# Designing a minibinder against a DUF4327 protein

A tryptophan on a target helix is the landmark of this site, offering a broad ring for packing and a ring NH for hydrogen bonding. The target is a DUF4327 domain-containing protein from Cyanophyceae, and its partner is a 92-residue minibinder. All structures and binding outcomes here are computed predictions, not measurements.

Target: MTQQVIHPMVKLQRNVQSLVDSQIIKPTDSIWKIALLYGDEWQHWKRELADFGFTMQDPVKELLAVEGWDEE

Starting binder: NNNDDYPPSPAEVIRLKRRARRLMRRLDRKLARTLKRFPDDKDARLIHRKYRMHKAAFKSVSPRDLRRYVRGLETDLDVAEGLEAELIAKAS

Predicted complex (target, then binder):
């Protein structure tokens, strides 16, 4: 069976990059500003981000700079 | 997250409504404090307005939506905390 699974954090990165590209948020904005856009779904992403060591005050650009979420 | 697929029991409804009311009390206090200290901050005013709309919906939330509603209030609190921390840091 061919498995086409993208790491969930890559999906978050892509969505956030799109928001930056559209100038809805700035790369220097704190991560908590993304929460405004996700509503109740944010509780899932907050947990995932915390597991990877991010805080609500970290800038969005640090999230976008991550190149690998899992070791290959 | 699997819990969203079935309605909460009557006991869970009571617990969810109680938690929602506690979250709203915390949000009311925090955002009032933030707006008192930073009355002209545009983000503070926007976040307060969005929260008030969300709070107003509480009376019409169906039991099936209560878990999502509570998670939304938890997110509102996260946003309010982030905003306050950022404004305090800028003022120092």
């Amino acid at each position: 069976m061919t498995q086409q699974v993208i790491h969930p954090m890559v999906k978050l990165q892509r969505n956030v990059q799109s928001l930056v590209d559209s100038q809805i948020i700035k790369p220097t904005d704190s991560i908590w500003k993304i929460a405004l856009l996700y509503g109740d779904e944010w509780q899932h992403w907050k947990r995932e981000l915390a597991d990877f060591g991010f805080t609500m005050q970290d800038p969005v650009k640090e999230l976008l700079a991550v190149e690998g979420w899992d070791e290959e | 997250n699997n819990n969203d697929d079935y309605p909460p029991s009557p006991a869970e409804v009571i617990r969810l409504k109680r938690r929602a009311r506690r979250l709203m009390r915390r949000l009311d206090r925090k955002l009032a404090r933030t707006l008192k200290r930073f009355p002209d901050d545009k983000d503070a005013r926007l976040i307060h307005r969005k929260y008030r709309m969300h709070k107003a919906a509480f009376k019409s939330v169906s039991p099936r939506d209560l878990r999502r509603y509570v998670r939304g209030l938890e997110t509102d609190l996260d946003v309010a905390e982030g905003l306050e921390a950022e404004l305090i840091a800028k003022a120092s």

At the start, binder residues Ile47, Val79, Leu83 and Glu86 surround that tryptophan, Trp32. The binder's third helix also lays Arg71, Glu74, Thr75 and Asp78 along the target from Ala35 to Lys46. Each mutant is built on and compared with the template, the best design so far. Mutations are always in the binder.

## 1. G72F + E74Q + D78V

With G72F + E74Q + D78V, predicted affinity falls steeply. In the template, Gly72 grazes target Asp40, Glu74 rests against target Gln43, and Asp78 hydrogen-bonds to Gln43 and forms a salt bridge with target Lys46. The mutant has no reliable pose, and the effects of added bulk and lost charge cannot be separated.

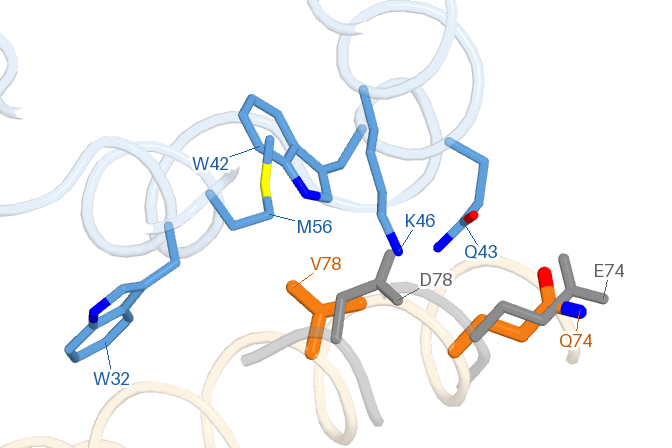
D78V and E74Q, with old side chains in gray, new ones in orange, and target residues including Gln43 and Lys46 in blue. The close-ups each come from a single predicted structure, whose polar contacts are dashed; the description keeps to bonds found in a majority of the models.

## 2. D78I + A85L + E86W

D78I + A85L + E86W ranks far lower and cannot be placed with confidence. Isoleucine cannot keep Asp78's salt bridge, and tryptophan replaces a carboxylate that hydrogen-bonds to target Ser30 and Trp32. Ala85 has only a glancing contact with target Gln57 to lose, so the two acids are the likelier causes.

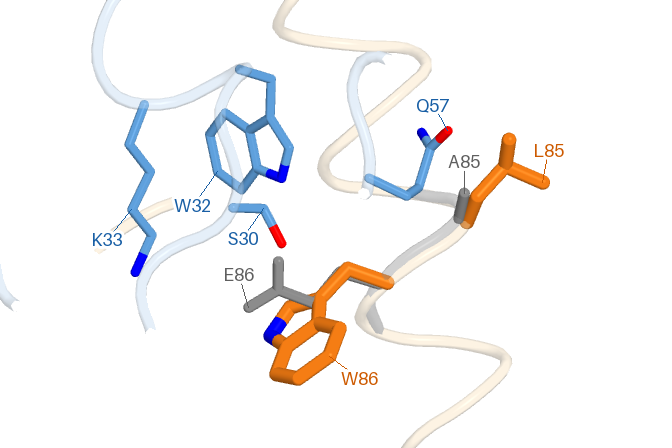
E86W and A85L, laid onto the template's pose, near target Ser30, Trp32 and Gln57.

## 3. D78W

D78W alone sharply lowers predicted affinity, leaving no dependable pose. The large, neutral ring cannot reproduce aspartate's polar pairing with target Gln43 and Lys46, and it may also crowd them.

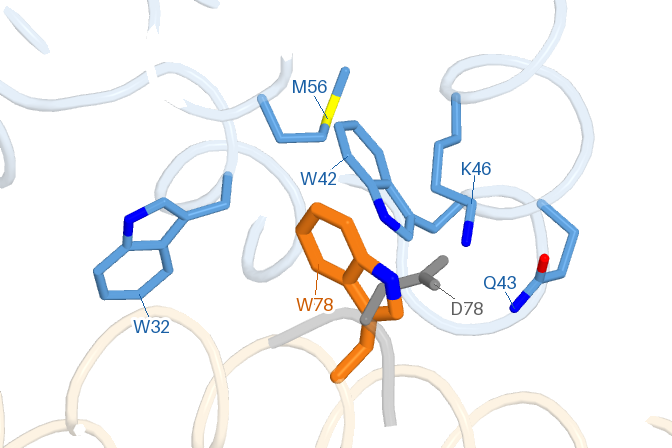
D78W among target Trp42, Gln43, Lys46 and Met56.

## 4. D43L + I47K + A85V

The mutant D43L + I47K + A85V ranks lower, and its placement is uncertain. It removes Asp43's salt bridge with target Lys33 and puts a charge where Ile47, on the second helix, meets target Trp32 and Leu36. Either could hurt, and the effect of Val85 is unresolved.

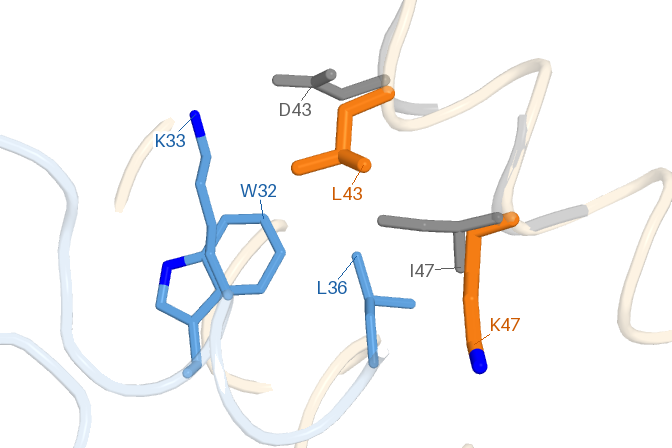
D43L and I47K, laid onto the template's pose, beside target Trp32, Lys33 and Leu36.

## 5. E86K

Predicted affinity drops heavily with E86K, and no trustworthy pose emerges. Lysine's side chain cannot accept hydrogen bonds from target Ser30 and Trp32 as glutamate can. Nearby target Lys33 may also repel it.

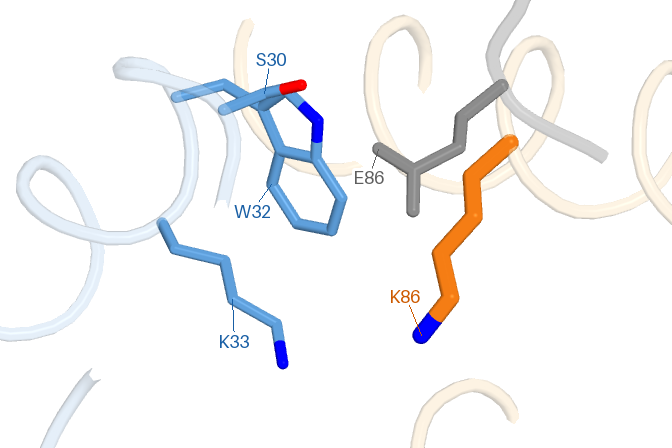
E86K beside target Ser30, Trp32 and Lys33.

## 6. R68N + R71F + D78W

R68N + R71F + D78W ranks far below the template, with no clear placement. Arg68 only skims target Asp40, but Arg71 forms a salt bridge with it that phenylalanine cannot. Since D78W is very damaging alone, this says little about the arginines.

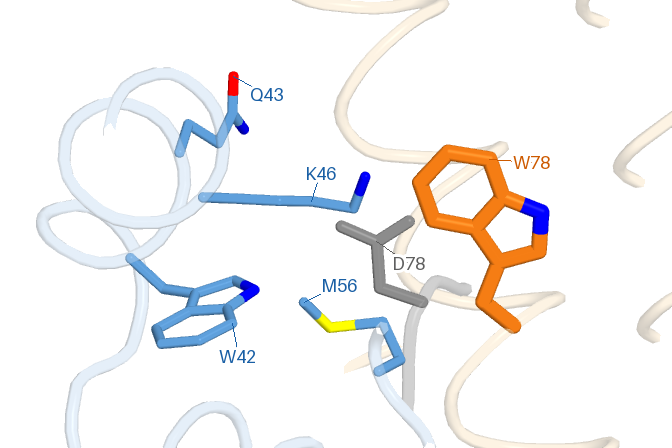
D78W with target Trp42, Gln43, Lys46 and Met56.

## 7. K50M + D78E + E86V

For K50M + D78E + E86V, predicted affinity falls a long way and the pose is unresolved. Lys50 has no consistent target contact in the template. Glu78 keeps the charge facing target Lys46 but reaches farther, while Val86 gives up hydrogen bonding. The combination leaves open whether position 78 tolerates glutamate.

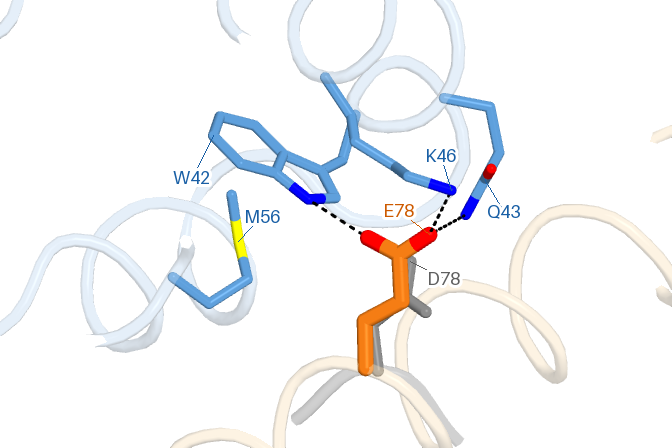
D78E near target Gln43 and Lys46.

## 8. N1H + A56S + A85I

N1H + A56S + A85I ranks higher and becomes the template. Positions 1 and 56 make no lasting target contact before or after. Where Ala85 only brushes target Gln57, the larger isoleucine packs against it. That is the most plausible source of the gain, although no mutant isolates it.

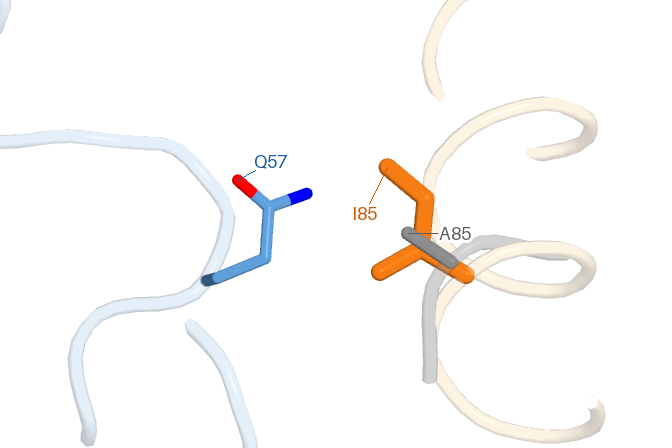
A85I beside target Gln57.

## 9. D43E + R68N + R71Q

Against the new template, D43E + R68N + R71Q ranks far lower. Glu43 preserves the salt bridge with target Lys33. In this template both arginines lie against target Asp40, with Arg71 also pairing with its charge and touching target Gln43. Their shorter, neutral replacements hardly reach the target, suggesting that this patch needs length, positive charge or both.

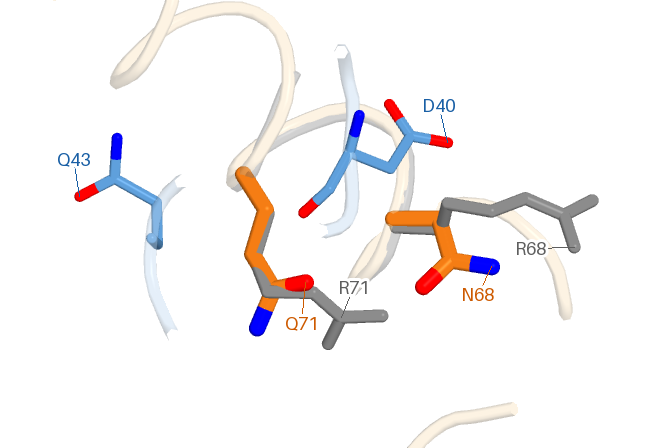
R71Q and R68N near target Asp40 and Gln43.

## 10. V79A

Predicted affinity falls with V79A. Valine contacts target Trp32, Ala35 and Leu36, whereas alanine reaches only Leu36. Binder Asp43 gains contact with Trp32, and binder Asp78 a hydrogen bond to target Trp42, but these apparently do not repay the lost nonpolar packing.

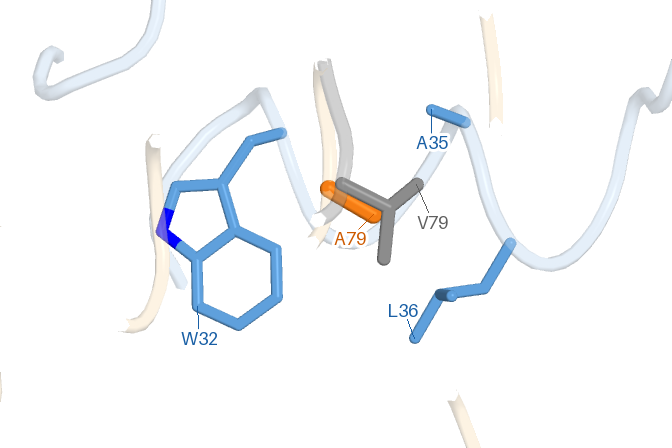
V79A facing target Trp32, Ala35 and Leu36.

## 11. G82A

Predicted affinity rises sharply with G82A, which is carried forward in the template. Glycine scarcely meets target Trp32 and Gln57. Alanine nestles against Trp32 and target Met56, and its backbone hydrogen-bonds to Gln57. Elsewhere in the binder, Asp43 gains packing with Trp32 and Asp78 with Met56, while Glu86 loses its packing with Trp32 but keeps its hydrogen bonds. The methyl group probably fills a gap, and alanine may also steady the helix.

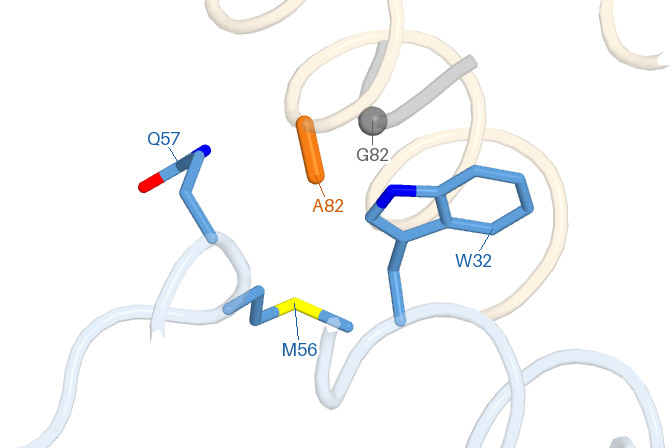
G82A among target Trp32, Met56 and Gln57.

## 12. R29K

R29K ranks about level with the template and is not kept. Neither side chain holds a target contact from this position on the first helix, and the charge is conserved. A new contact between binder Glu74 and target Gln43 brings no evident benefit.

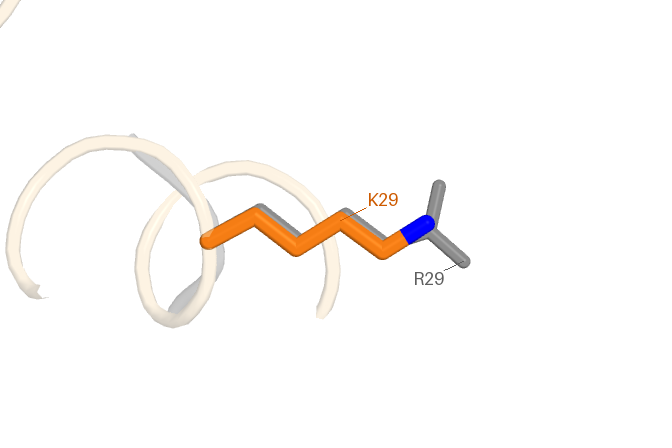
R29K, with no target residue close enough to draw.

## 13. I47E

I47E causes a large fall in predicted affinity, with no reliable pose. Isoleucine covers nonpolar surface on target Trp32 and Leu36. A carboxylate there would probably have to shed water without adequate compensation.

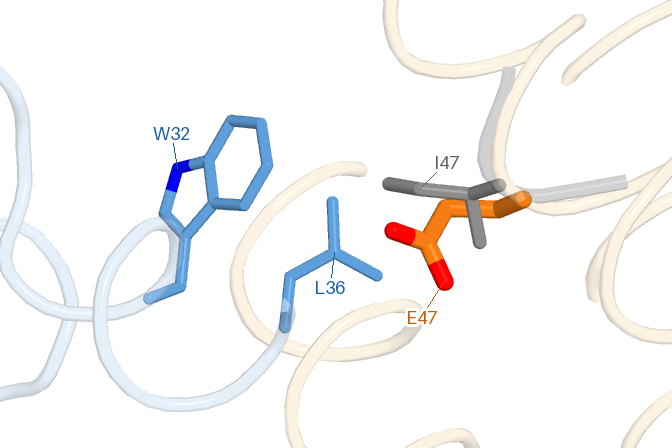
I47E, laid onto the template's pose, beside target Trp32 and Leu36.

## 14. T75I

The T75I mutant ranks far lower. Isoleucine retains threonine's packing against target Ala35, Gly39 and Trp42, but loses the hydrogen bonds to target Gln43 and the Gly39 backbone. Binder Ile47 also loses packing with target Leu36, as does binder Arg71 with target Asp40 and Gln43. The small hydroxyl-bearing side chain seems to help seat the binder.

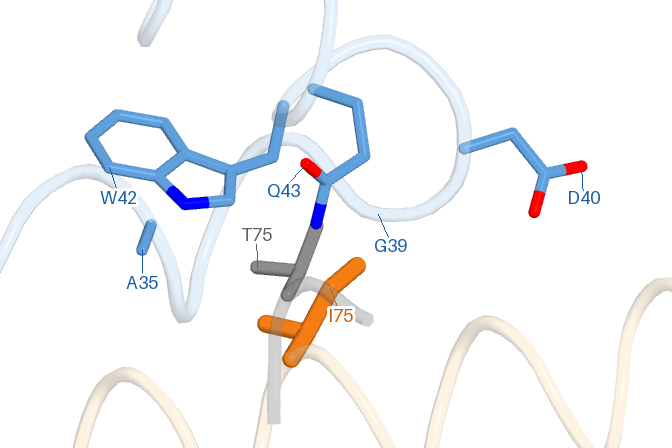
T75I among target Ala35, Gly39, Trp42 and Gln43.

## 15. R68F + A82S + E86V

With R68F + A82S + E86V, predicted affinity plunges and the placement becomes uncertain. The mutations remove a positive charge beside target Asp40, put a hydroxyl where alanine meets target Trp32 and Met56, and eliminate Glu86's hydrogen-bonding group. Any of these may contribute.

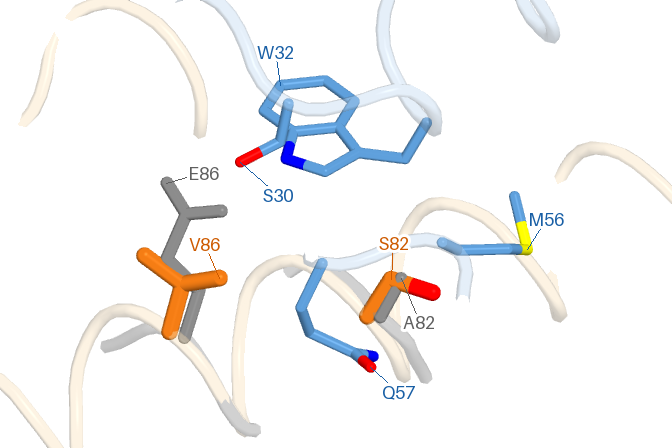
A82S and E86V near target Ser30, Trp32, Met56 and Gln57.

## 16. T75N

T75N ranks far beneath the template. Asparagine hydrogen-bonds to the target backbone at Ala35 and Gly39 and still lies against Gly39 and Trp42. However, threonine's bond to target Gln43 and its packing with Ala35 disappear, as does binder Asp78's contact with target Met56. Polarity alone appears insufficient, and both replacements tried here lose the Gln43 bond.

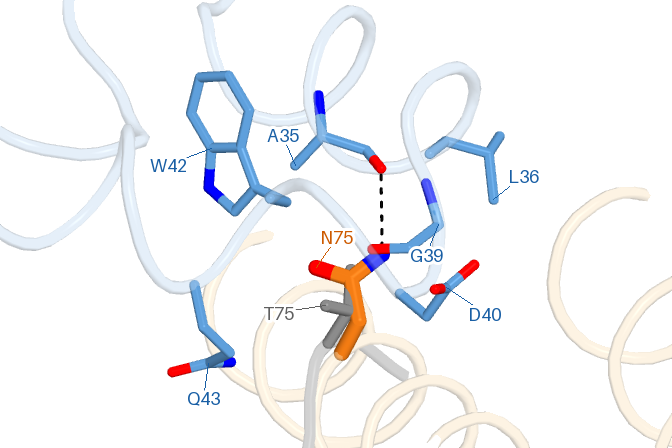
T75N among target Ala35, Gly39, Trp42 and Gln43.

## 17. E86V

On its own, E86V greatly lowers predicted affinity. Glutamate's hydrogen bonds to target Ser30 and Trp32 give way to faint contacts with target Trp32 and Gln57. Together with E86K, this suggests that the position needs a hydrogen-bond acceptor.

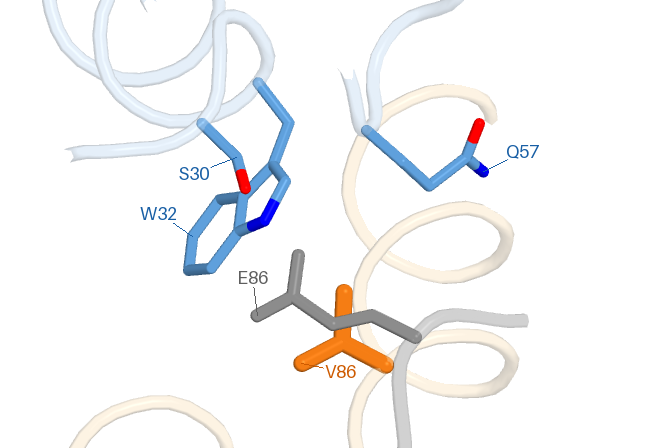
E86V beside target Ser30, Trp32 and Gln57.

## 18. E74R

E74R leaves predicted affinity essentially unchanged, so the template stays. Glu74 only grazes target Gln43 in this template. Arginine packs against it but brings a positive charge near target Lys46, and the two effects may cancel.

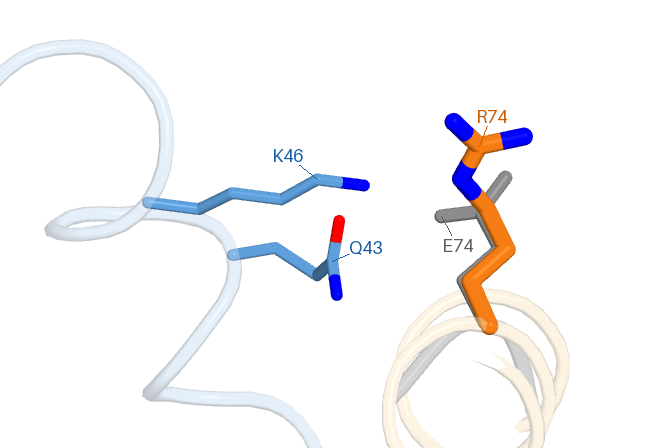
E74R near target Gln43 and Lys46.

## The final design

The best design is mutant 11, which carries N1H + A56S + G82A + A85I. It ranks far higher than the starting binder, and its interface is predicted with confidence.

Final binder: HNNDDYPPSPAEVIRLKRRARRLMRRLDRKLARTLKRFPDDKDARLIHRKYRMHKSAFKSVSPRDLRRYVRGLETDLDVAEALEIELIAKAS

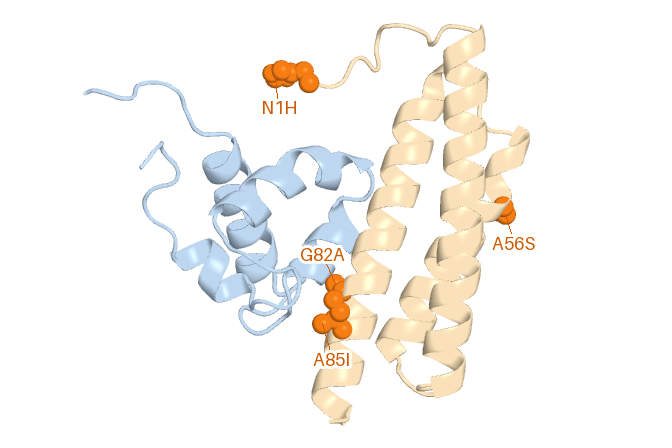
The final complex, with the target pale blue, the binder pale orange, and side chains that differ from the start as orange spheres.

## What this target wants

The predictions favor close nonpolar packing around target Trp32, supplied by binder Ile47, Val79, Ala82 and Leu83. Alanine in place of glycine at 82 is the clearest gain, and isoleucine at 85 probably helps by reaching target Gln57.

They also favor precisely matched polar groups along the binder's third helix. Glu86 supplies an acceptor for target Ser30 and Trp32, and Asp78 an acid for target Gln43 and Lys46. Thr75 offers a compact hydroxyl to Gln43 and the target backbone at Gly39. Long, positive side chains at 68 and 71 appear to suit target Asp40, though neither is tested alone.

The changes to avoid are a charge at 47, a smaller side chain at 79, isoleucine or asparagine at 75, hydrophobic replacements for the acids at 78 and 86, and charge reversal at 86. Overall, the predictions reward filling small gaps while keeping these polar partners in place.